# Minibinder mutations against a Caldivirga HIT family hydrolase-like protein

The target is a diadenosine tetraphosphate (Ap4A) hydrolase and other HIT family hydrolase-like protein from Caldivirga.

Target sequence: MKIPGVEYKTLCRYCSLSNELLIAEESGYGIYAYDEPFNNGHIVIVPRRHVSLSELSVEELYKALRLVKRAEATLRSVYHPQGLNIGLVAYPHVAFHIVPRWGGDVSFIKVFFNAKPIPETPIQYAERLRRAWRS

Starting minibinder sequence: MEEKLKFIFPLGSPDAKEDDEYVLHMVAPDKEDPNGDRGLDIIIKQVGDNLLVKVYDYETGELLSEEIMNPEEFLEFLKELGR

Predicted complex (target, then binder):
Amino acid sequence: MKIPGVEYKTLCRYCSLSNELLIAEESGYGIYAYDEPFNNGHIVIVPRRHVSLSELSVEELYKALRLVKRAEATLRSVYHPQGLNIGLVAYPHVAFHIVPRWGGDVSFIKVFFNAKPIPETPIQYAERLRRAWRS
Amino acid sequence: MEEKLKFIFPLGSPDAKEDDEYVLHMVAPDKEDPNGDRGLDIIIKQVGDNLLVKVYDYETGELLSEEIMNPEEFLEFLKELGR
Repeated sequence: MKIPGVEYKTLCRYCSLSNELLIAEESGYGIYAYDEPFNNGHIVIVPRRHVSLSELSVEELYKALRLVKRAEATLRSVYHPQGLNIGLVAYPHVAFHIVPRWGGDVSFIKVFFNAKPIPETPIQYAERLRRAWRS
Repeated sequence: MEEKLKFIFPLGSPDAKEDDEYVLHMVAPDKEDPNGDRGLDIIIKQVGDNLLVKVYDYETGELLSEEIMNPEEFLEFLKELGR
């Protein structure tokens, strides 16, 4: 049941991601520069509809993982990070986070609380990644 | 599907620590706390046409499961982990 007077898209951060941050739209997914980046070049990939991981079909999940692989390649070509952390928020709106990493930390949950300064705004790096995605 | 999934899973690891491992960090519902989340670290390694999948509790580091599965089973396994 919807809460009266409240738009569900505005309650879900992944439903209301800005088109100014959109890098690409493919296979039913939006690929965005994240608006609260954990590190420079942070990408999030989300389905256009508000569904959890368990609500995706197997084919939809397969397509998301292929987009994650393409995001990895794109980030490596632009930023040359030492590594990438791949995060999966399973619910209520499934989101695939791809976060460039400099250093040895492999746990993105711990890294979230120790974020490095970011020299670019999300709008700035969305444009760079948009161009790299097309190549 | 199996041929397409085999192609995706011999990814280069996103982490440089081990050549053919893929690391996925999941935030999922905590089945023992309906108001909380559970962190899982999922380590995936290509073994022939299959995947060796290890799941660790993020908070404790405890190995929760270790299993060899084909790519289609892996996709279903992920969906179940996130339920």

Every structure and binding outcome below is a computed prediction, not a measurement.

## Round 1: K4Q and K17N

Compared with the parent, here the starting design, K4Q and K17N produce far looser predicted binding. In the binder's first helix, K4 packs against target Y62 and hydrogen-bonds to it through the backbone, while loop residue K17 has no stable contact. Both mutations remove a positive charge, but the variant cannot be placed reliably on the target, so the cause stays open.

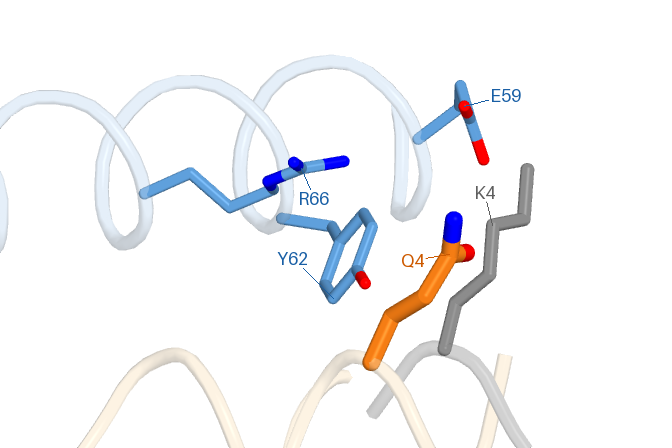
K4Q overlaid on the parent's pose near target E59, Y62 and R66, with the old side chain gray, the new one orange and target residues blue. The close-ups each come from a single predicted structure, whose polar contacts are dashed; the description keeps to bonds found in a majority of the models.

## Round 2: H25F and M26L

H25F and M26L, both in the binder's first strand, are predicted to be neutral, and the parent stays. F25 keeps the backbone hydrogen bonds to target I86 and L88, as expected of strand pairing, which uses main-chain atoms. L26 preserves methionine's hydrophobic contact with target L88 and adds A90, while binder L78 also reaches L88. The extra packing brings no evident gain.

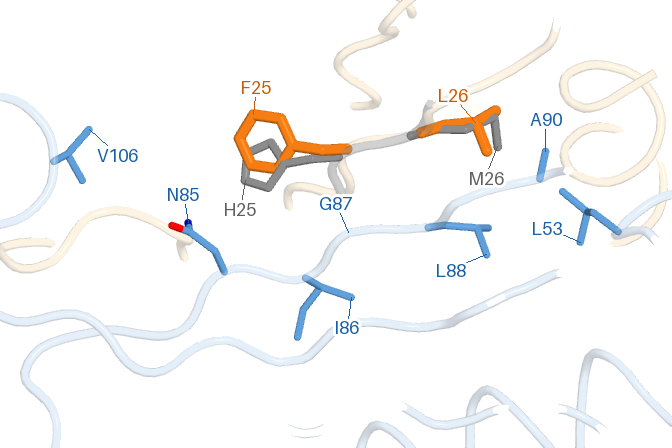
H25F and M26L beside target I86, G87, L88 and A90.

## Round 3: L5D, D15W and Y22R

With L5D, D15W and Y22R in place, the binder is predicted to bind far worse, and no dependable pose emerges. In the parent, L5 of the first helix grazes target Y62, loop residue D15 has no regular partner, and Y22 of the first strand rests on target I86. Charging two largely hydrophobic positions could disturb the fold or the interface, but the effects cannot be separated.

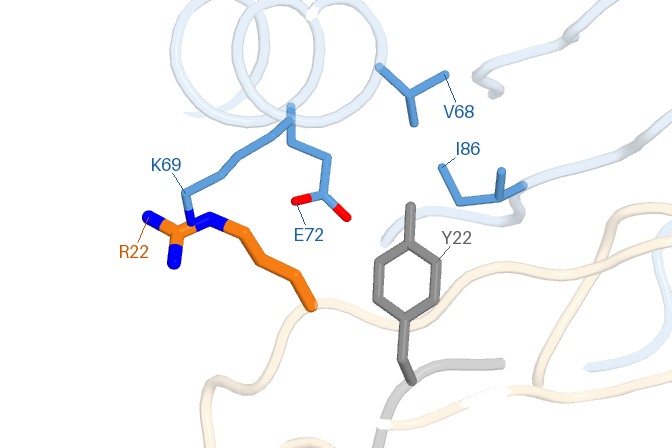
Y22R overlaid on the parent's pose near target V68, K69, E72 and I86.

## Round 4: H25Y and E72R

Carrying H25Y and E72R, the modelled complex appears more stable, and this variant becomes the parent. Y25 retains the backbone bonds to target I86 and L88. In the binder's second helix, E72 has no lasting contact, whereas R72 brushes target V58 and E59. Reversing the charge near the acidic E59 may help, but the pose also shifts, and neither mutation can be credited alone.

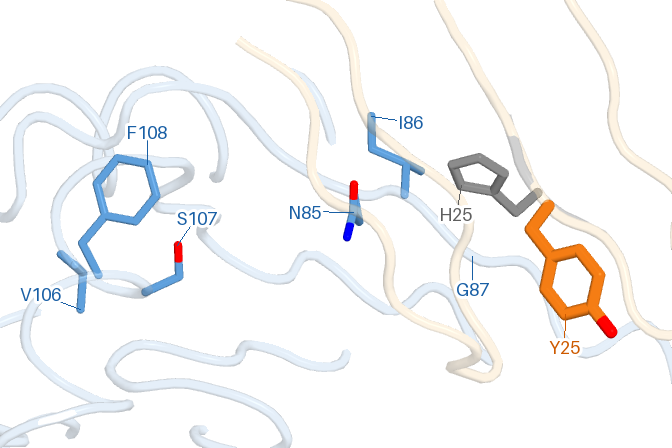
H25Y beside target N85, I86, G87 and F108.

## Round 5: K4E and G39E

If K4E and G39E are applied, predicted binding stays about flat, so neither is kept. K4 has no steady contact in this parent, while E4 packs on target Y62 and hydrogen-bonds to it. Position 39, in the second strand, stays clear of the target. As the pose moves, binder Y25 gains target G87 and binder M26 loses target A90. A positive charge at position 4 seems dispensable in this setting.

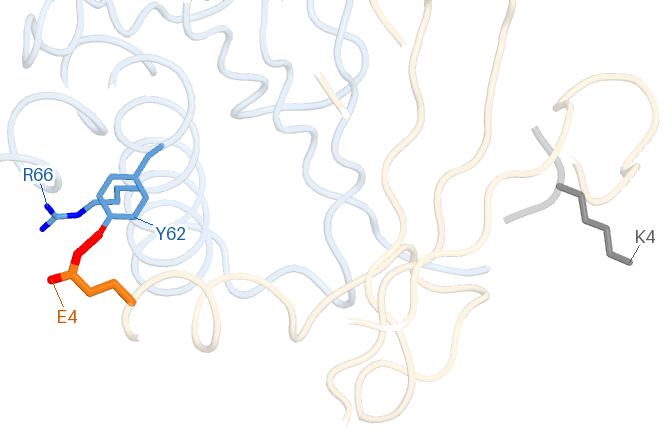
K4E near target Y62 and R66, with the old binder overlaid on the new pose.

## Round 6: F9L and A28M

Relative to the parent, F9L and A28M give roughly equivalent predicted binding and are not retained. Loop position 9 goes from no stable contact to grazing target L65. In the first strand, A28 only skims target A90 and Y91, whereas the longer methionine packs on Y91. In the shifted pose, binder K4, I8 and D15 gain contacts with target Y62, L65 and N85 respectively, but binder D37 loses Y91. These changes may cancel.

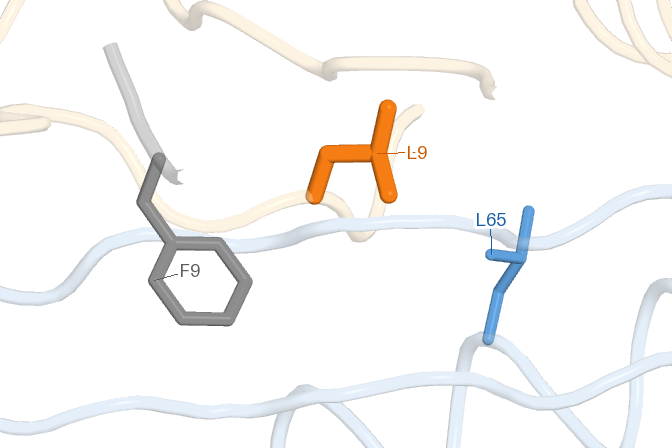
F9L beside target L65, with the old binder overlaid on the new pose.

## Round 7: E3D, F74W and R83A

E3D, F74W and R83A are a large setback for predicted binding, leaving no trustworthy pose. In the parent, E3 of the first helix has no consistent contact, F74 of the second lightly touches target L65, and the terminal R83 packs on target S54. Tryptophan may crowd its neighbours and alanine may fall short of S54, but both explanations are conjecture.

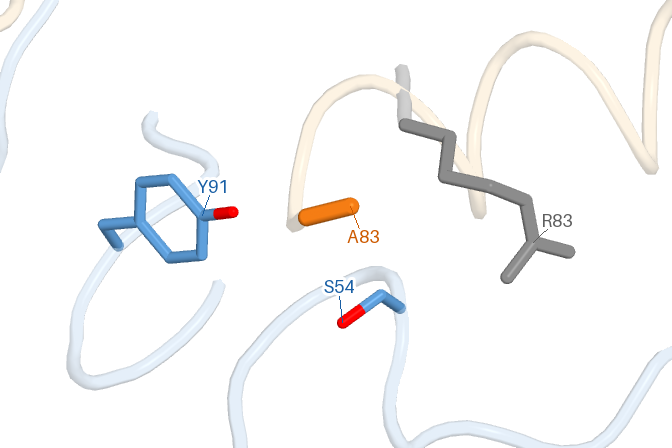
R83A near target S54 and Y91.

## Round 8: E3W, D15L and P29F

The binder with E3W, D15L and P29F is expected to bind far worse, and its position on the target is unresolved. In the parent, E3 has no regular partner, D15 grazes target Q82, and P29 in the first strand packs on target Y91. The variant trades two charges for hydrophobic groups and removes proline's backbone restraint, any of which could matter.

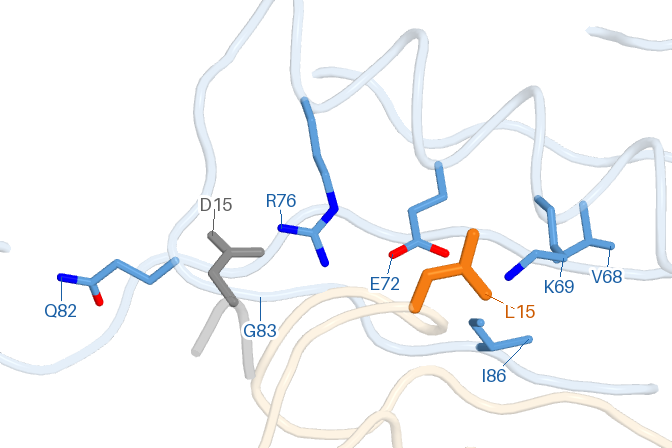
D15L overlaid on the parent's pose near target E72, R76, Q82 and G83.

## Round 9: F7E, G39E and K79I

With F7E, G39E and K79I, the modelled complex appears more stable, and all three pass into the new parent. F7 in the first helix has no steady contact, but E7 hydrogen-bonds to target Y62, whose hydroxyl suits a carboxylate. Position 39 again stays off the target.

In the second helix, K79 packs on target L53, V58 and L61 and hydrogen-bonds to the backbone of S54 and L56. I79 gives up those bonds and packs on S54, V58 and L61, a largely nonpolar patch that plausibly suits isoleucine. The pose shifts, bringing binder M1, K4 and I8 against target E59, Y62 and L65 respectively, while binder M26 leaves A90. No single mutation is isolated as the cause.

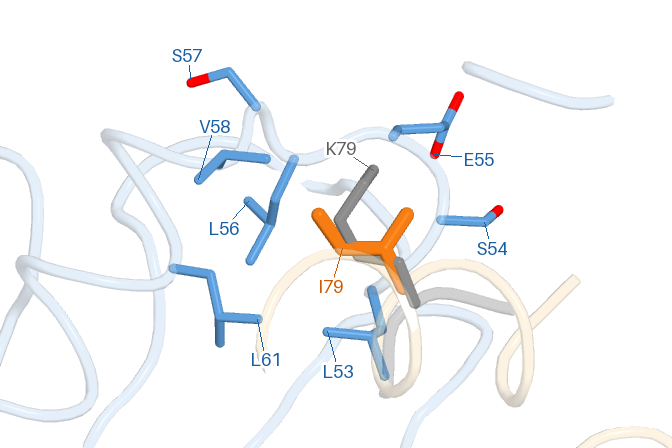
K79I beside target L53, S54, L56, V58 and L61.

## Round 10: V23W and G82H

Applying V23W and G82H sends predicted binding sharply down. Position 23 in the first strand merely brushes target I86 with either residue. G82, ending the second helix, grazes target L53, S54 and A90, while H82 hydrogen-bonds to S52 and S54 and packs on S52, L53, S54, A90 and Y91. Binder Y25 loses target G87. The richer contacts do not explain the decline; strain from either bulky residue is possible.

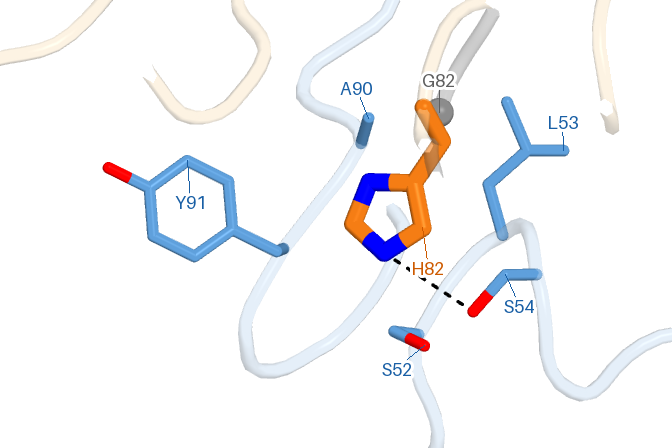
G82H among target S52, L53, S54, A90 and Y91.

## Round 11: S13V and L24Q

S13V and L24Q produce far looser predicted binding than the parent. Loop position 13 exchanges a light touch on target R76 for packing on G83. L24 in the first strand packs on target I86 and L88, but Q24 only skims N85 and I86. Binder Y25 also loses its backbone bonds to I86 and L88 and its contact with G87. A polar amide on this hydrophobic surface may undo the strand pairing, although S13V could contribute.

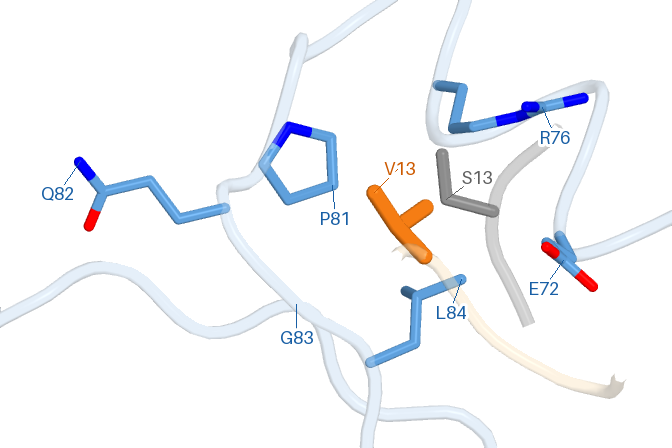
S13V near target R76, Q82 and G83, with the old binder overlaid on the new pose.

## Round 12: V23I and L24I

V23I and L24I are a neutral change for predicted binding, and the parent is unchanged. I23 grazes target I86 as valine does, and I24 preserves the packing on I86 and L88, consistent with a site that accepts either branched hydrophobe. Binder Y22 gains target I86, while Y25 loses G87, a contact that therefore seems dispensable.

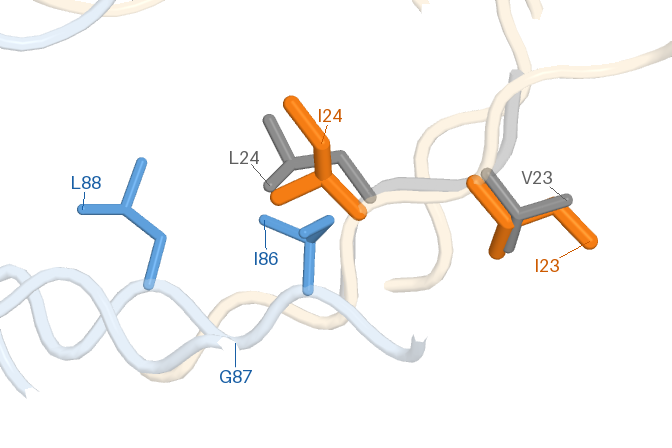
V23I and L24I beside target I86, G87 and L88.

## Round 13: I8F and M26F

With I8F and M26F in place, the binder is predicted to bind the target less well. I8 in the first helix packs on target Y62, L65 and R66 and makes a backbone hydrogen bond to K69; F8 only packs on L65 and K69. F26 keeps target L88 and adds A90. Binder P10 loses its backbone bond to K69, and target Y91 exchanges binder D37 for A28, P29 and K31. The rigid rings may fit less well than the aliphatic chains they replace.

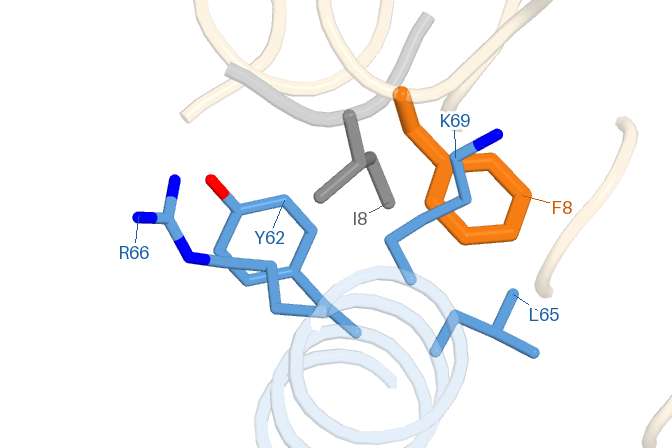
I8F among target Y62, L65, R66 and K69.

## Round 14: M26Q and R72V

Carrying M26Q and R72V, the modelled complex appears less stable than the parent. Q26 leaves target L88 for A90, and V72 loses arginine's packing on target V58. Binder V27 gains target V89, and Y91 again trades binder D37 for A28 and P29. Losing the nonpolar contact with L88, the reach to V58, or both could account for the decline.

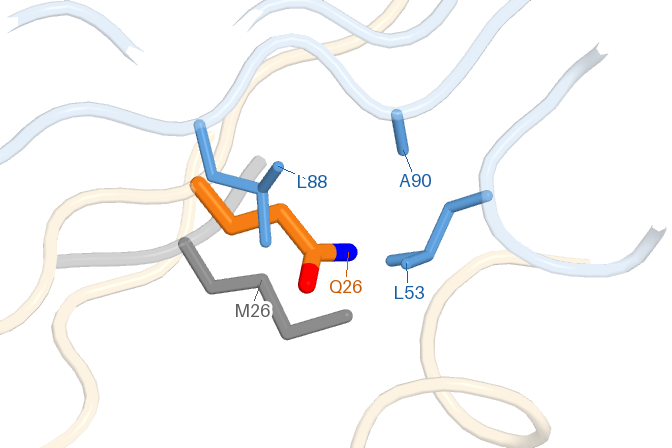
M26Q near target L53, L88 and A90.

## Round 15: G12K and Y22F

If G12K and Y22F are introduced, predicted binding goes down. Loop residue G12 makes a backbone hydrogen bond to target K69, whereas K12 has no stable contact. In this parent, Y22 packs on target E72 and hydrogen-bonds to it; F22, lacking the hydroxyl, rests on I86 instead. Either lost polar link to this target helix may be responsible.

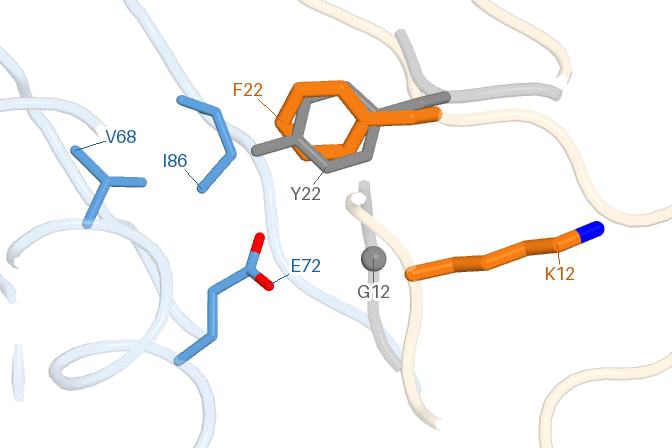
G12K and Y22F near target V68, E72 and I86.

## Round 16: E76L and R83K

Against the parent, E76L and R83K yield looser predicted binding. In the binder's second helix, L76 packs on target V58, which E76 only grazes. K83 keeps both the positive charge of arginine and its contact with target S54. These contacts offer no explanation for the loss.

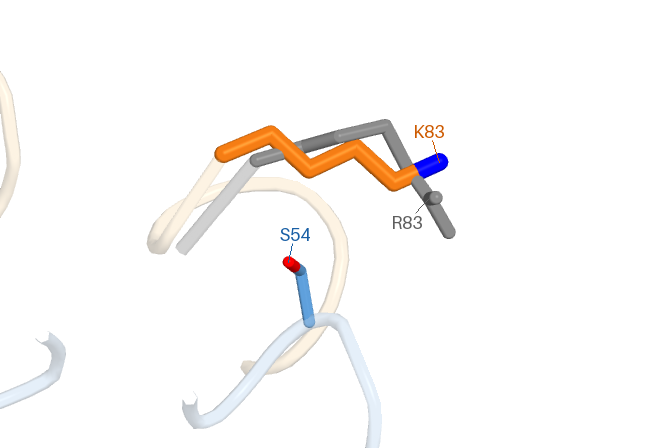
R83K beside target S54.

## Round 17: G12D and P29I

G12D and P29I are a setback for predicted binding. D12 forms a salt bridge with target R76 but loses glycine's backbone bond to K69, while I29 packs on target Y91 as proline does. That bond disappears with both lysine and aspartate at position 12, suggesting that the loop depends on glycine's conformational freedom. Removing proline may also carry a cost.

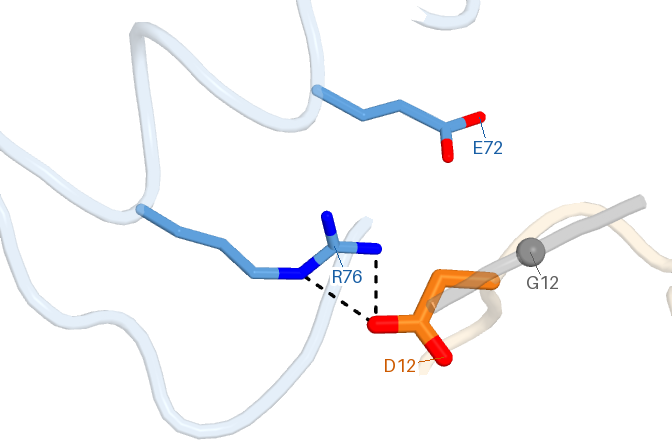
G12D near target E72 and R76.

## Round 18: S13W, L24M and Y25L

The binder bearing S13W, L24M and Y25L is expected to bind worse. W13 only brushes target E72 and R76, little more than serine manages. M24 holds target I86 but loses L88, and L25 keeps the backbone pairing without touching G87. Binder Y22 gains target I86. As with glutamine at position 24, the decline coincides with lost packing on L88, though the accompanying mutations prevent a firm assignment.

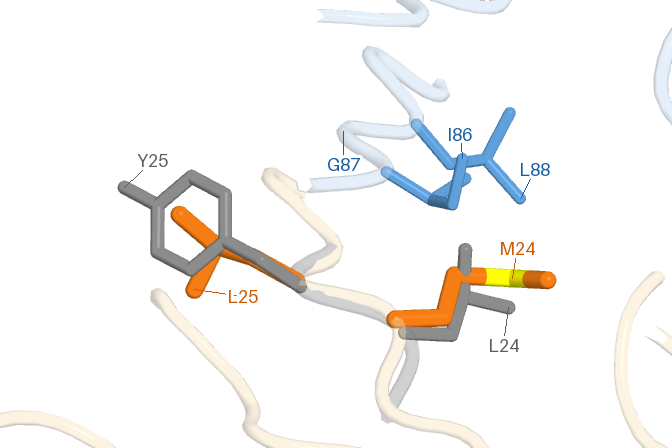
L24M and Y25L beside target I86, G87 and L88.

## Round 19: M1I and K4V

With M1I and K4V, the modelled complex appears less stable. The terminal M1 packs on target E59 and Y62, whereas I1 has no lasting contact. V4 still packs on Y62 but cannot form the salt bridge that K4 makes with target E59 in this parent. The shorter, branched side chains probably lack the reach for these contacts, and the lost charge may matter in this pose.

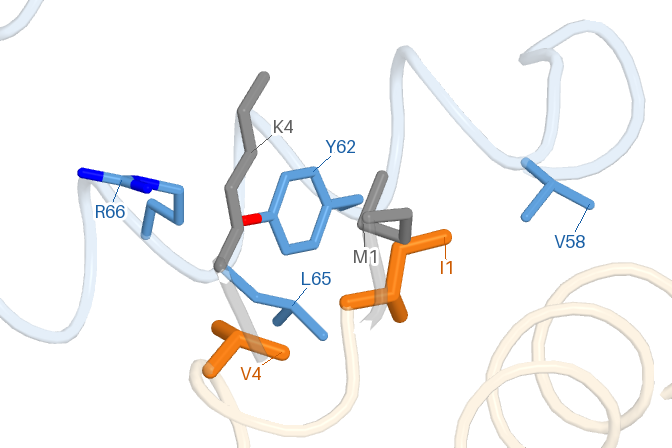
M1I and K4V near target V58, Y62, L65 and R66, with the old binder overlaid on the new pose.

## The final design

The best design is the round 9 variant, carrying F7E, H25Y, G39E, E72R and K79I. It has a confidently modelled interface and is predicted to bind far better than the starting design.

Final sequence: MEEKLKEIFPLGSPDAKEDDEYVLYMVAPDKEDPNGDRELDIIIKQVGDNLLVKVYDYETGELLSEEIMNPREFLEFLIELGR

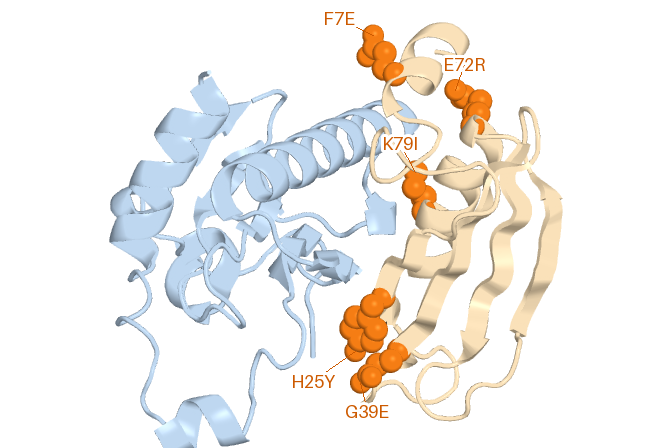
The final complex, with the target pale blue, the binder pale orange and side chains that differ from the start shown as orange spheres.

## What the target wants from a binder

Because the mutations come in groups, each preference is an inference. The predictions favor a binder strand whose residues 25 and 27 pair through the backbone with target I86, L88 and A90. Alongside them, position 24 suits leucine or isoleucine, position 25 an aromatic ring, and position 26 methionine or leucine. Binder P29 and D37 meet target Y91.

On the target's helical face, the predictions favor aliphatic side chains: binder I8 against Y62, L65 and R66, and L75, L78 and I79 over the patch around V58 and L61. Polar links border this packing, with binder K4 reaching target E59, E7 bonding to Y62, Y22 to E72, and the backbone of the P10 and G12 loop to K69. Long side chains at binder M1, R72 and R83 cover the edges.

The predictions argue against glutamine at binder positions 24 and 26, replacing G12 or P29, and adding bulky rings at 8, 23, 26 or 82. They also caution against pursuing contacts for their own sake, since a new salt bridge or extra packing can accompany weaker predicted binding.